Designing a minibinder for an HdeA/HdeB family protein

The target is an HdeA/HdeB family protein from Roseicyclus mahoneyensis.

Target sequence: MTRRMLLPCAAAALLPVQGLAQGADLEGMTWTEQKCAFYDRAFDDAVGKVDAKGLSAAFLAQNEAFVAGGCTEYLRICPTSAQEYRLVDILTLMTMNEGMASTFVPFGCPQ

Starting binder: GEVETFVVREGDNVVIIIFRDGRLVLKLKVPAPPDNLEELKIIFRRNKDIVGSEENLEKLFRQLEEAFSQ

Predicted complex (target, then binder):
Amino acid sequence: MTRRMLLPCAAAALLPVQGLAQGADLEGMTWTEQKCAFYDRAFDDAVGKVDAKGLSAAFLAQNEAFVAGGCTEYLRICPTSAQEYRLVDILTLMTMNEGMASTFVPFGCPQ
Amino acid sequence: GEVETFVVREGDNVVIIIFRDGRLVLKLKVPAPPDNLEELKIIFRRNKDIVGSEENLEKLFRQLEEAFSQ
Repeated sequence: MTRRMLLPCAAAALLPVQGLAQGADLEGMTWTEQKCAFYDRAFDDAVGKVDAKGLSAAFLAQNEAFVAGGCTEYLRICPTSAQEYRLVDILTLMTMNEGMASTFVPFGCPQ
Repeated sequence: GEVETFVVREGDNVVIIIFRDGRLVLKLKVPAPPDNLEELKIIFRRNKDIVGSEENLEKLFRQLEEAFSQ
């Protein structure tokens, strides 16, 4: 009966990301819509993995605008704190692990 | 800690597996356009503690470059 899973669950902090991707595979959605749905859920999960006090209201509002616009407008959301950079790195890895290009995420800083 | 990194090309994807002291720390399967290689390097540079040392980081970068060039 030991069907089971004696496997270690130490697969690093990125395992929860992979579960989100499977929930985003919906019929009738374009690839862009699927990416946006995944990004929206992944953002919420990633916020739970950082210290939320390090996330500015402006950073959060820009991400909400990106999702509300369908994840297609090129917004240059520039992280400005250590926790914002940690969130960006988590999200960039999460989306690449789902087959997306690293250029999908809306992050970028002037000069 | 003892860190081992394995990077292998699987078709249009690159698989990255990192162990520390015999335990799985990270497993990624990412598409291999050149932009992804550059972004991965930036991310691992910012998160060097995943591989523990600059020496291990440089080794990982060589493994990534090799796999992405296939």

All structures and binding effects here are computational predictions, with no experimental measurements behind them.

1. Q: The binder's helical I43 rests against target D89, T92 and L93. What does I43L do? A: It is expected to reduce affinity sharply, and no reliable binding mode emerges. Leucine is just as large and nonpolar but branches differently, so this spot probably depends on shape.

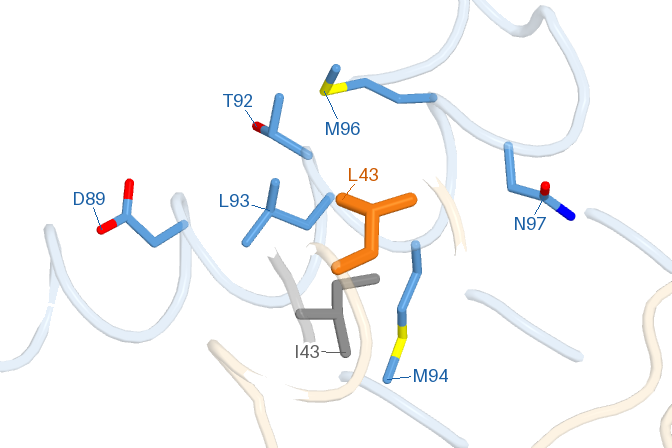
I43L near target D89, T92 and L93, with the old side chain gray, the new one orange and target residues blue. These views use one predicted model apiece and draw its polar contacts as dashes; the description keeps to bonds found in a majority of the models.

2. Q: I17, on the binder's second strand, has no lasting contact with the target. How does I17E fare? A: It scores above the starting binder and becomes the working design. E17 makes no lasting contact either, so the interface does not explain the gain.

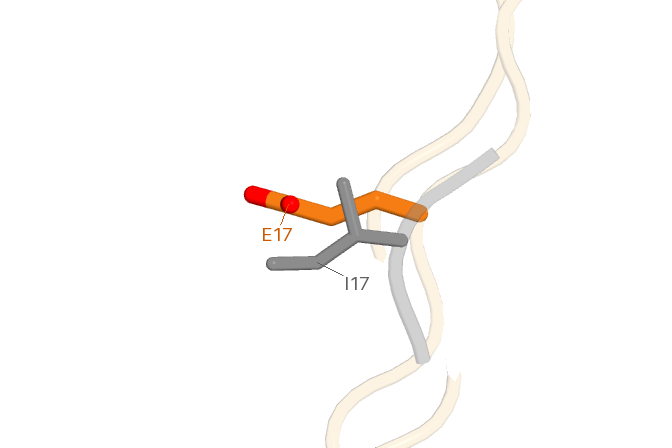
I17E, with no target residue near enough to draw.

3. Q: L28, on the binder's third strand, lies against target L93. What follows from L28F? A: The candidate scores far below the working design and has no dependable placement on the target. A rigid aromatic ring may fit poorly where leucine sits.

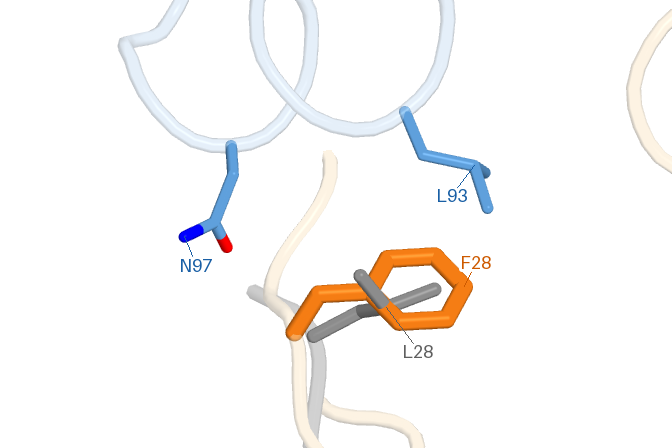
L28F overlaid beside target L93 and N97.

4. Q: The binder's loop residue N47 hydrogen-bonds to target D89. What is the effect of N47E? A: Predicted affinity falls steeply. E47 forms a salt bridge with target R86 but also presses its negative charge against D89. In this candidate, repulsion and the lost hydrogen bond may outweigh the new attraction.

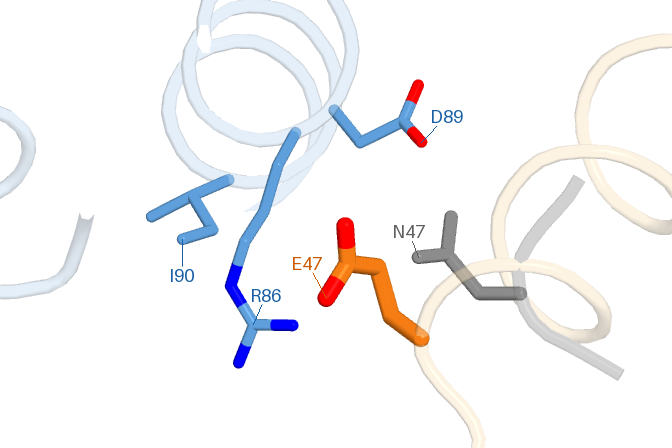
N47E with target R86, D89 and I90.

5. Q: In the binder's helix, N36 touches target M96 and hydrogen-bonds to both the backbone and side chain of S102. What happens with N36L? A: It scores far below the working design, and the complex becomes uncertain. Leucine's side chain cannot form hydrogen bonds, which is the likely cost.

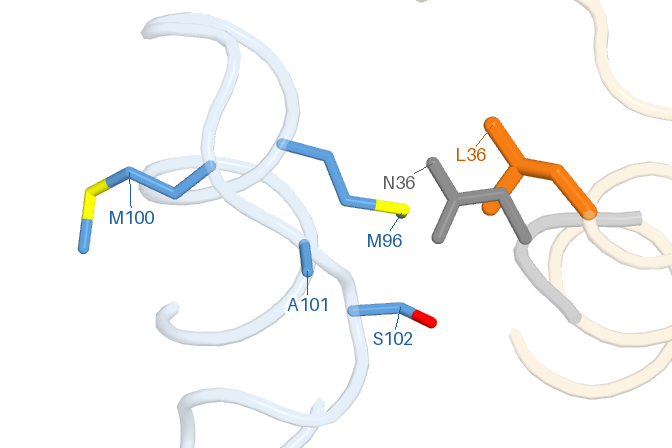
N36L among target M96, M100, A101 and S102.

6. Q: The binder's helical R46 leans on target Y85 and forms a salt bridge with D89. How does R46W compare? A: A large reduction in affinity is expected. The binder adopts a different pose, with W46 against target Y39 and A42. Losing the charge pair probably removes an anchor for the original arrangement.

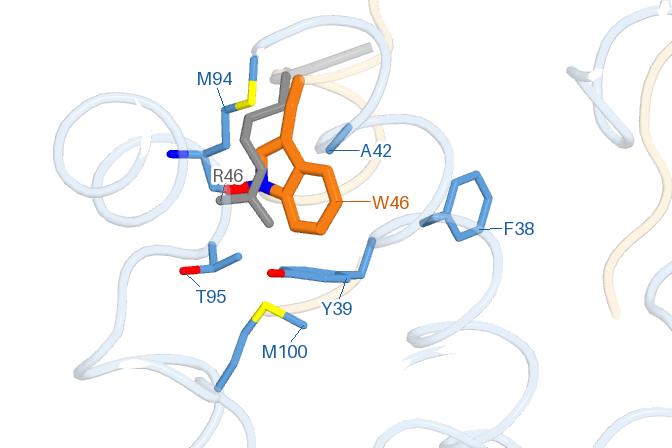
R46W in an overlay with target F38, Y39 and A42.

7. Q: K29, on the binder's third strand, hydrogen-bonds through its backbone to target N97. What does K29L bring? A: It is expected to enhance affinity, and it joins I17E in the working design. The backbone bond persists, as it needs no particular side chain, and no new contact accounts for the improvement.

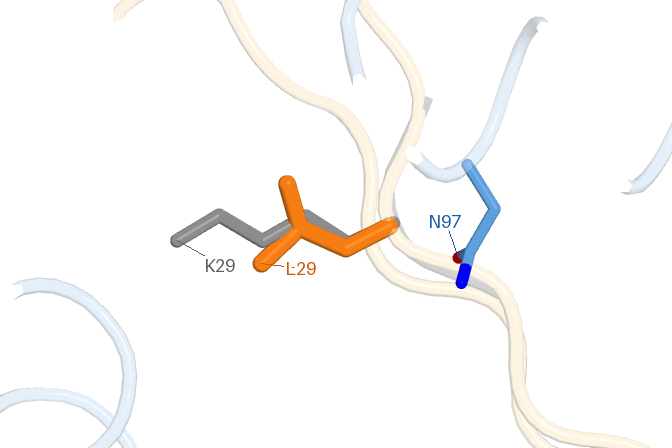
K29L in an overlay with target N97.

8. Q: Binder L29 has that backbone bond to target N97, helical K41 has no steady partner, and N47 bonds to target D89. What comes of L29K+K41M+N47T? A: The combination scores far below the working design, without a credible binding mode. Undoing K29L and disturbing the D89 bond could both contribute, but the three mutations cannot be separated here.

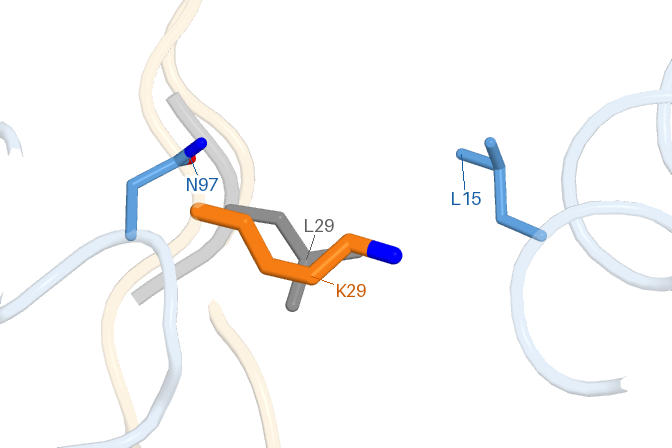
L29K overlaid near target L15 and N97.

9. Q: K27, on the binder's third strand, only grazes target N97. Where does K27E land? A: It lands far below the working design, and its position on the target is uncertain. So faint a contact does not explain the loss, though reversing the charge might affect the binder's fold or its wider electrostatics.

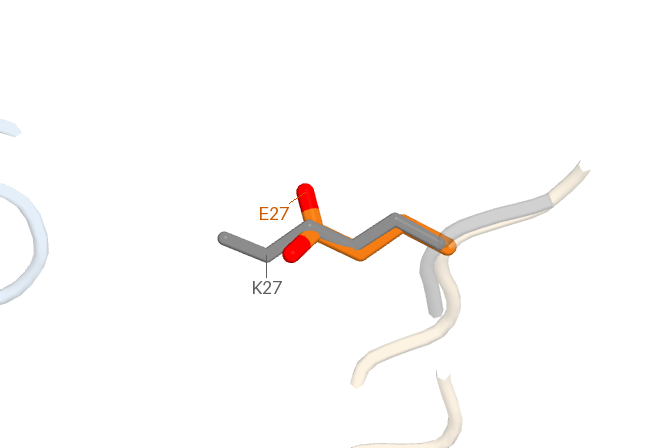
K27E in an overlay, with no target residue within drawing range.

10. Q: Binder L29 bonds to target N97 through its backbone, loop residue P33 has no regular contact, and N47 bonds to target D89. What does L29K+P33M+N47E do? A: It is expected to enhance affinity greatly and becomes the working design, keeping I17E and restoring K29. The N97 bond remains, M33 settles against target A101, and E47 pairs with R86 while still crowding D89. Binder L28 also gains contact with target N97, and binder D35 gains a backbone bond to S102 and contact with T103. This sequence differs from candidate 4 only by P33M, so methionine makes the difference when E47 is present. Its nonpolar reach and a more flexible backbone may help seat the loop.

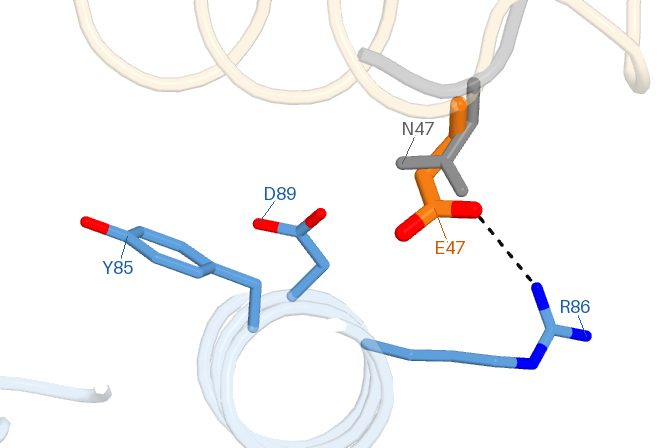
N47E beside target Y85, R86 and D89.

11. Q: Binder E47 now pairs with target R86 and lies against D89. What is the result of E47P? A: It scores below the working design. P47 has no steady contact, although neighboring binder K48 picks up a salt bridge with target D89. That apparently fails to make up for losing R86 and constraining the loop with proline.

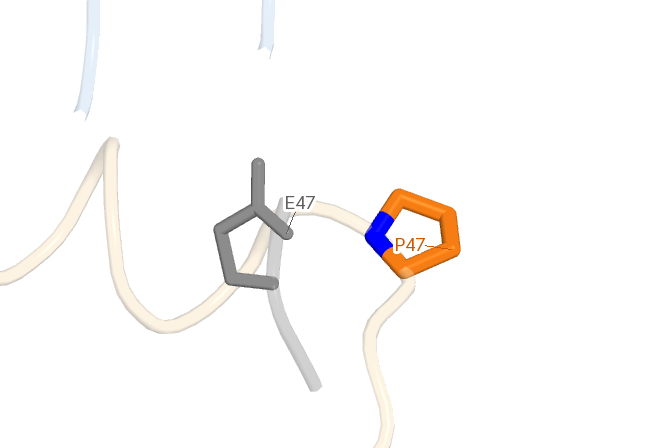
E47P in an overlay, with no target residue close enough to show.

12. Q: Binder R46 lies along target Y85 and D89, forming a salt bridge with the latter. How does R46V do? A: It is expected to reduce affinity greatly, and no convincing complex forms. Small valine and large tryptophan both score poorly here, suggesting that arginine's charge and reach matter.

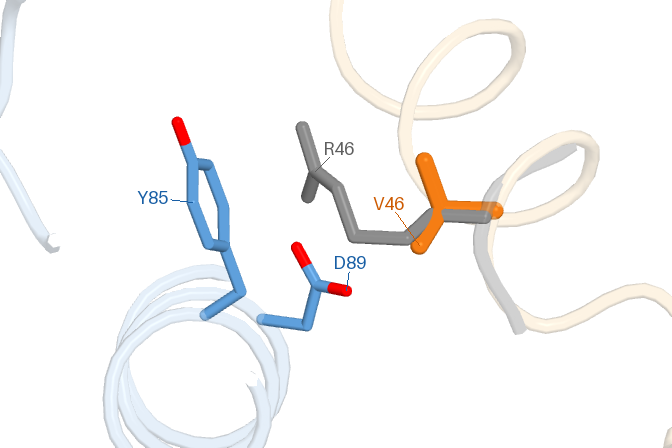
R46V next to target Y85 and D89.

13. Q: Binder L28 now touches both target L93 and N97. What changes with L28W? A: The candidate scores far below the working design. W28 keeps both neighbors and adds target M94, so more contact need not mean a better fit. As with phenylalanine, the ring is probably too bulky or rigid.

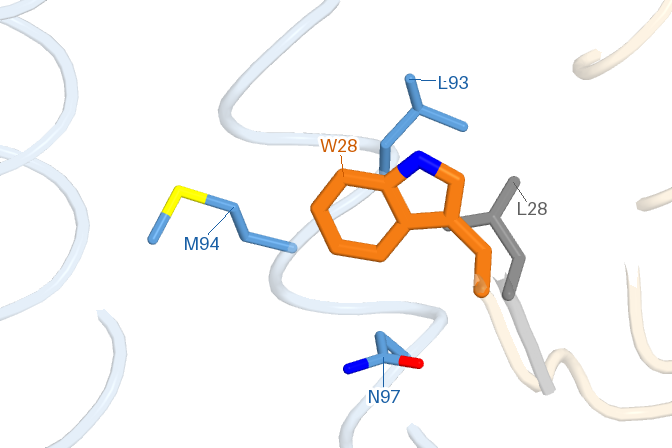
L28W with target L93, M94 and N97.

14. Q: Binder N36 still touches target M96 and hydrogen-bonds to S102. What about N36M? A: Affinity is expected to drop heavily, with no trustworthy pose. Methionine is more flexible than leucine but likewise lacks an amide, again pointing to the S102 bonds.

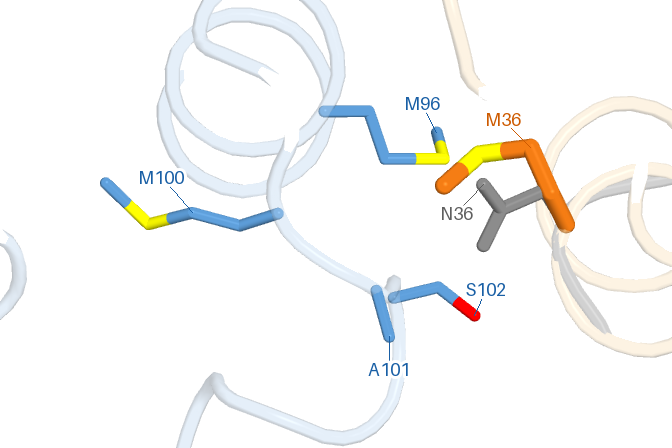
N36M overlaid among target M96, M100, A101 and S102.

15. Q: Binder L28 meets target L93 and N97, V30 on the same strand meets M96, and N36 meets M96 and S102. How does L28S+V30I+N36Q turn out? A: It scores far below the working design and finds no reliable placement. Serine offers less nonpolar surface, isoleucine adds bulk, and glutamine extends the amide farther out. Any of these could be responsible.

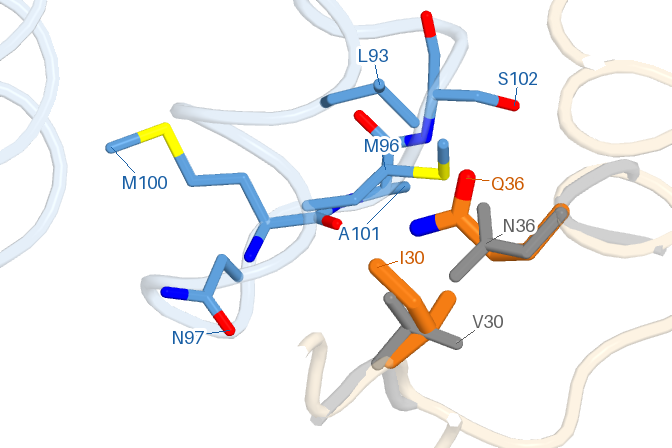
N36Q and V30I overlaid near target L93, M96, N97 and S102.

16. Q: Binder K29 holds target N97 through its backbone. What does K29R do? A: It scores about level with the working design, which stays unchanged. Arginine keeps both the positive charge and the backbone bond, which likely explains the similar result.

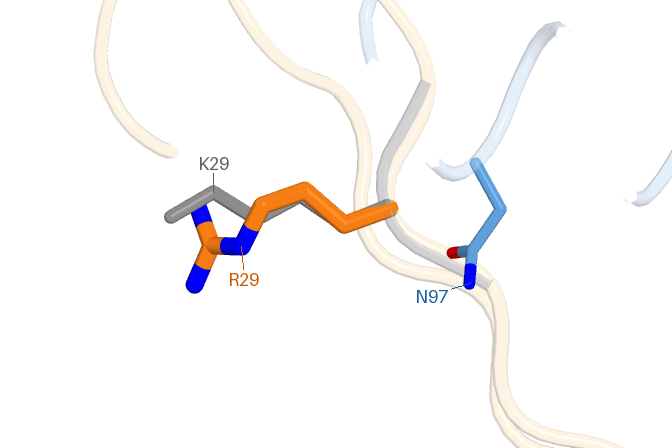
K29R beside target N97.

The best design is candidate 10, which carries I17E+P33M+N47E and scores far above the starting binder, with a confidently predicted interface.

Final binder: GEVETFVVREGDNVVIEIFRDGRLVLKLKVPAMPDNLEELKIIFRREKDIVGSEENLEKLFRQLEEAFSQ

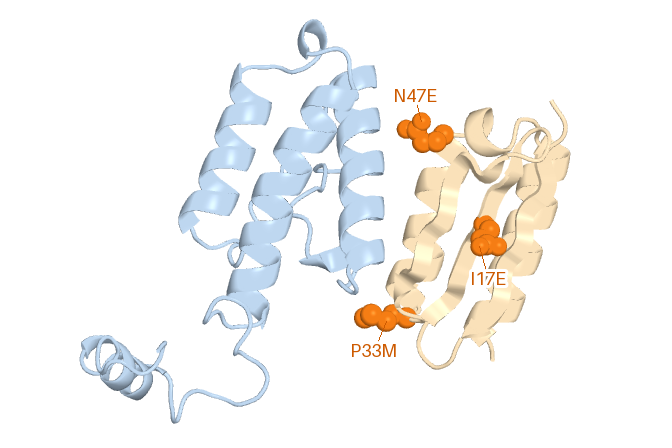
The final complex, with the target pale blue, the binder pale orange and side chains that differ from the start as orange spheres.

The predictions favor a binder that covers the target's helical T92, L93, M96 and N97 with moderately sized nonpolar side chains, supplied by L28, V30, L40 and I43. Shape appears to count, with leucine preferred to aromatic rings at 28 and isoleucine to leucine at 43. Binder position 29 contributes through its backbone and tolerates lysine, arginine or leucine.

Around target G99 to T103, they favor binder P31 against G99, methionine at 33 against A101, and asparagine at 36 hydrogen-bonding to S102, with D35 and E39 alongside. Near target Y85, R86 and D89, they favor arginine at binder position 46. Glutamate at 47 can pair with R86, but it scores well only in the company of M33.

Away from the main contacts, the predictions favor glutamate at binder position 17 and lysine at 27, for reasons that remain unclear. They argue against aromatic bulk at 28, nonpolar replacements at 36 or 46, proline at 47 and glutamate at 27.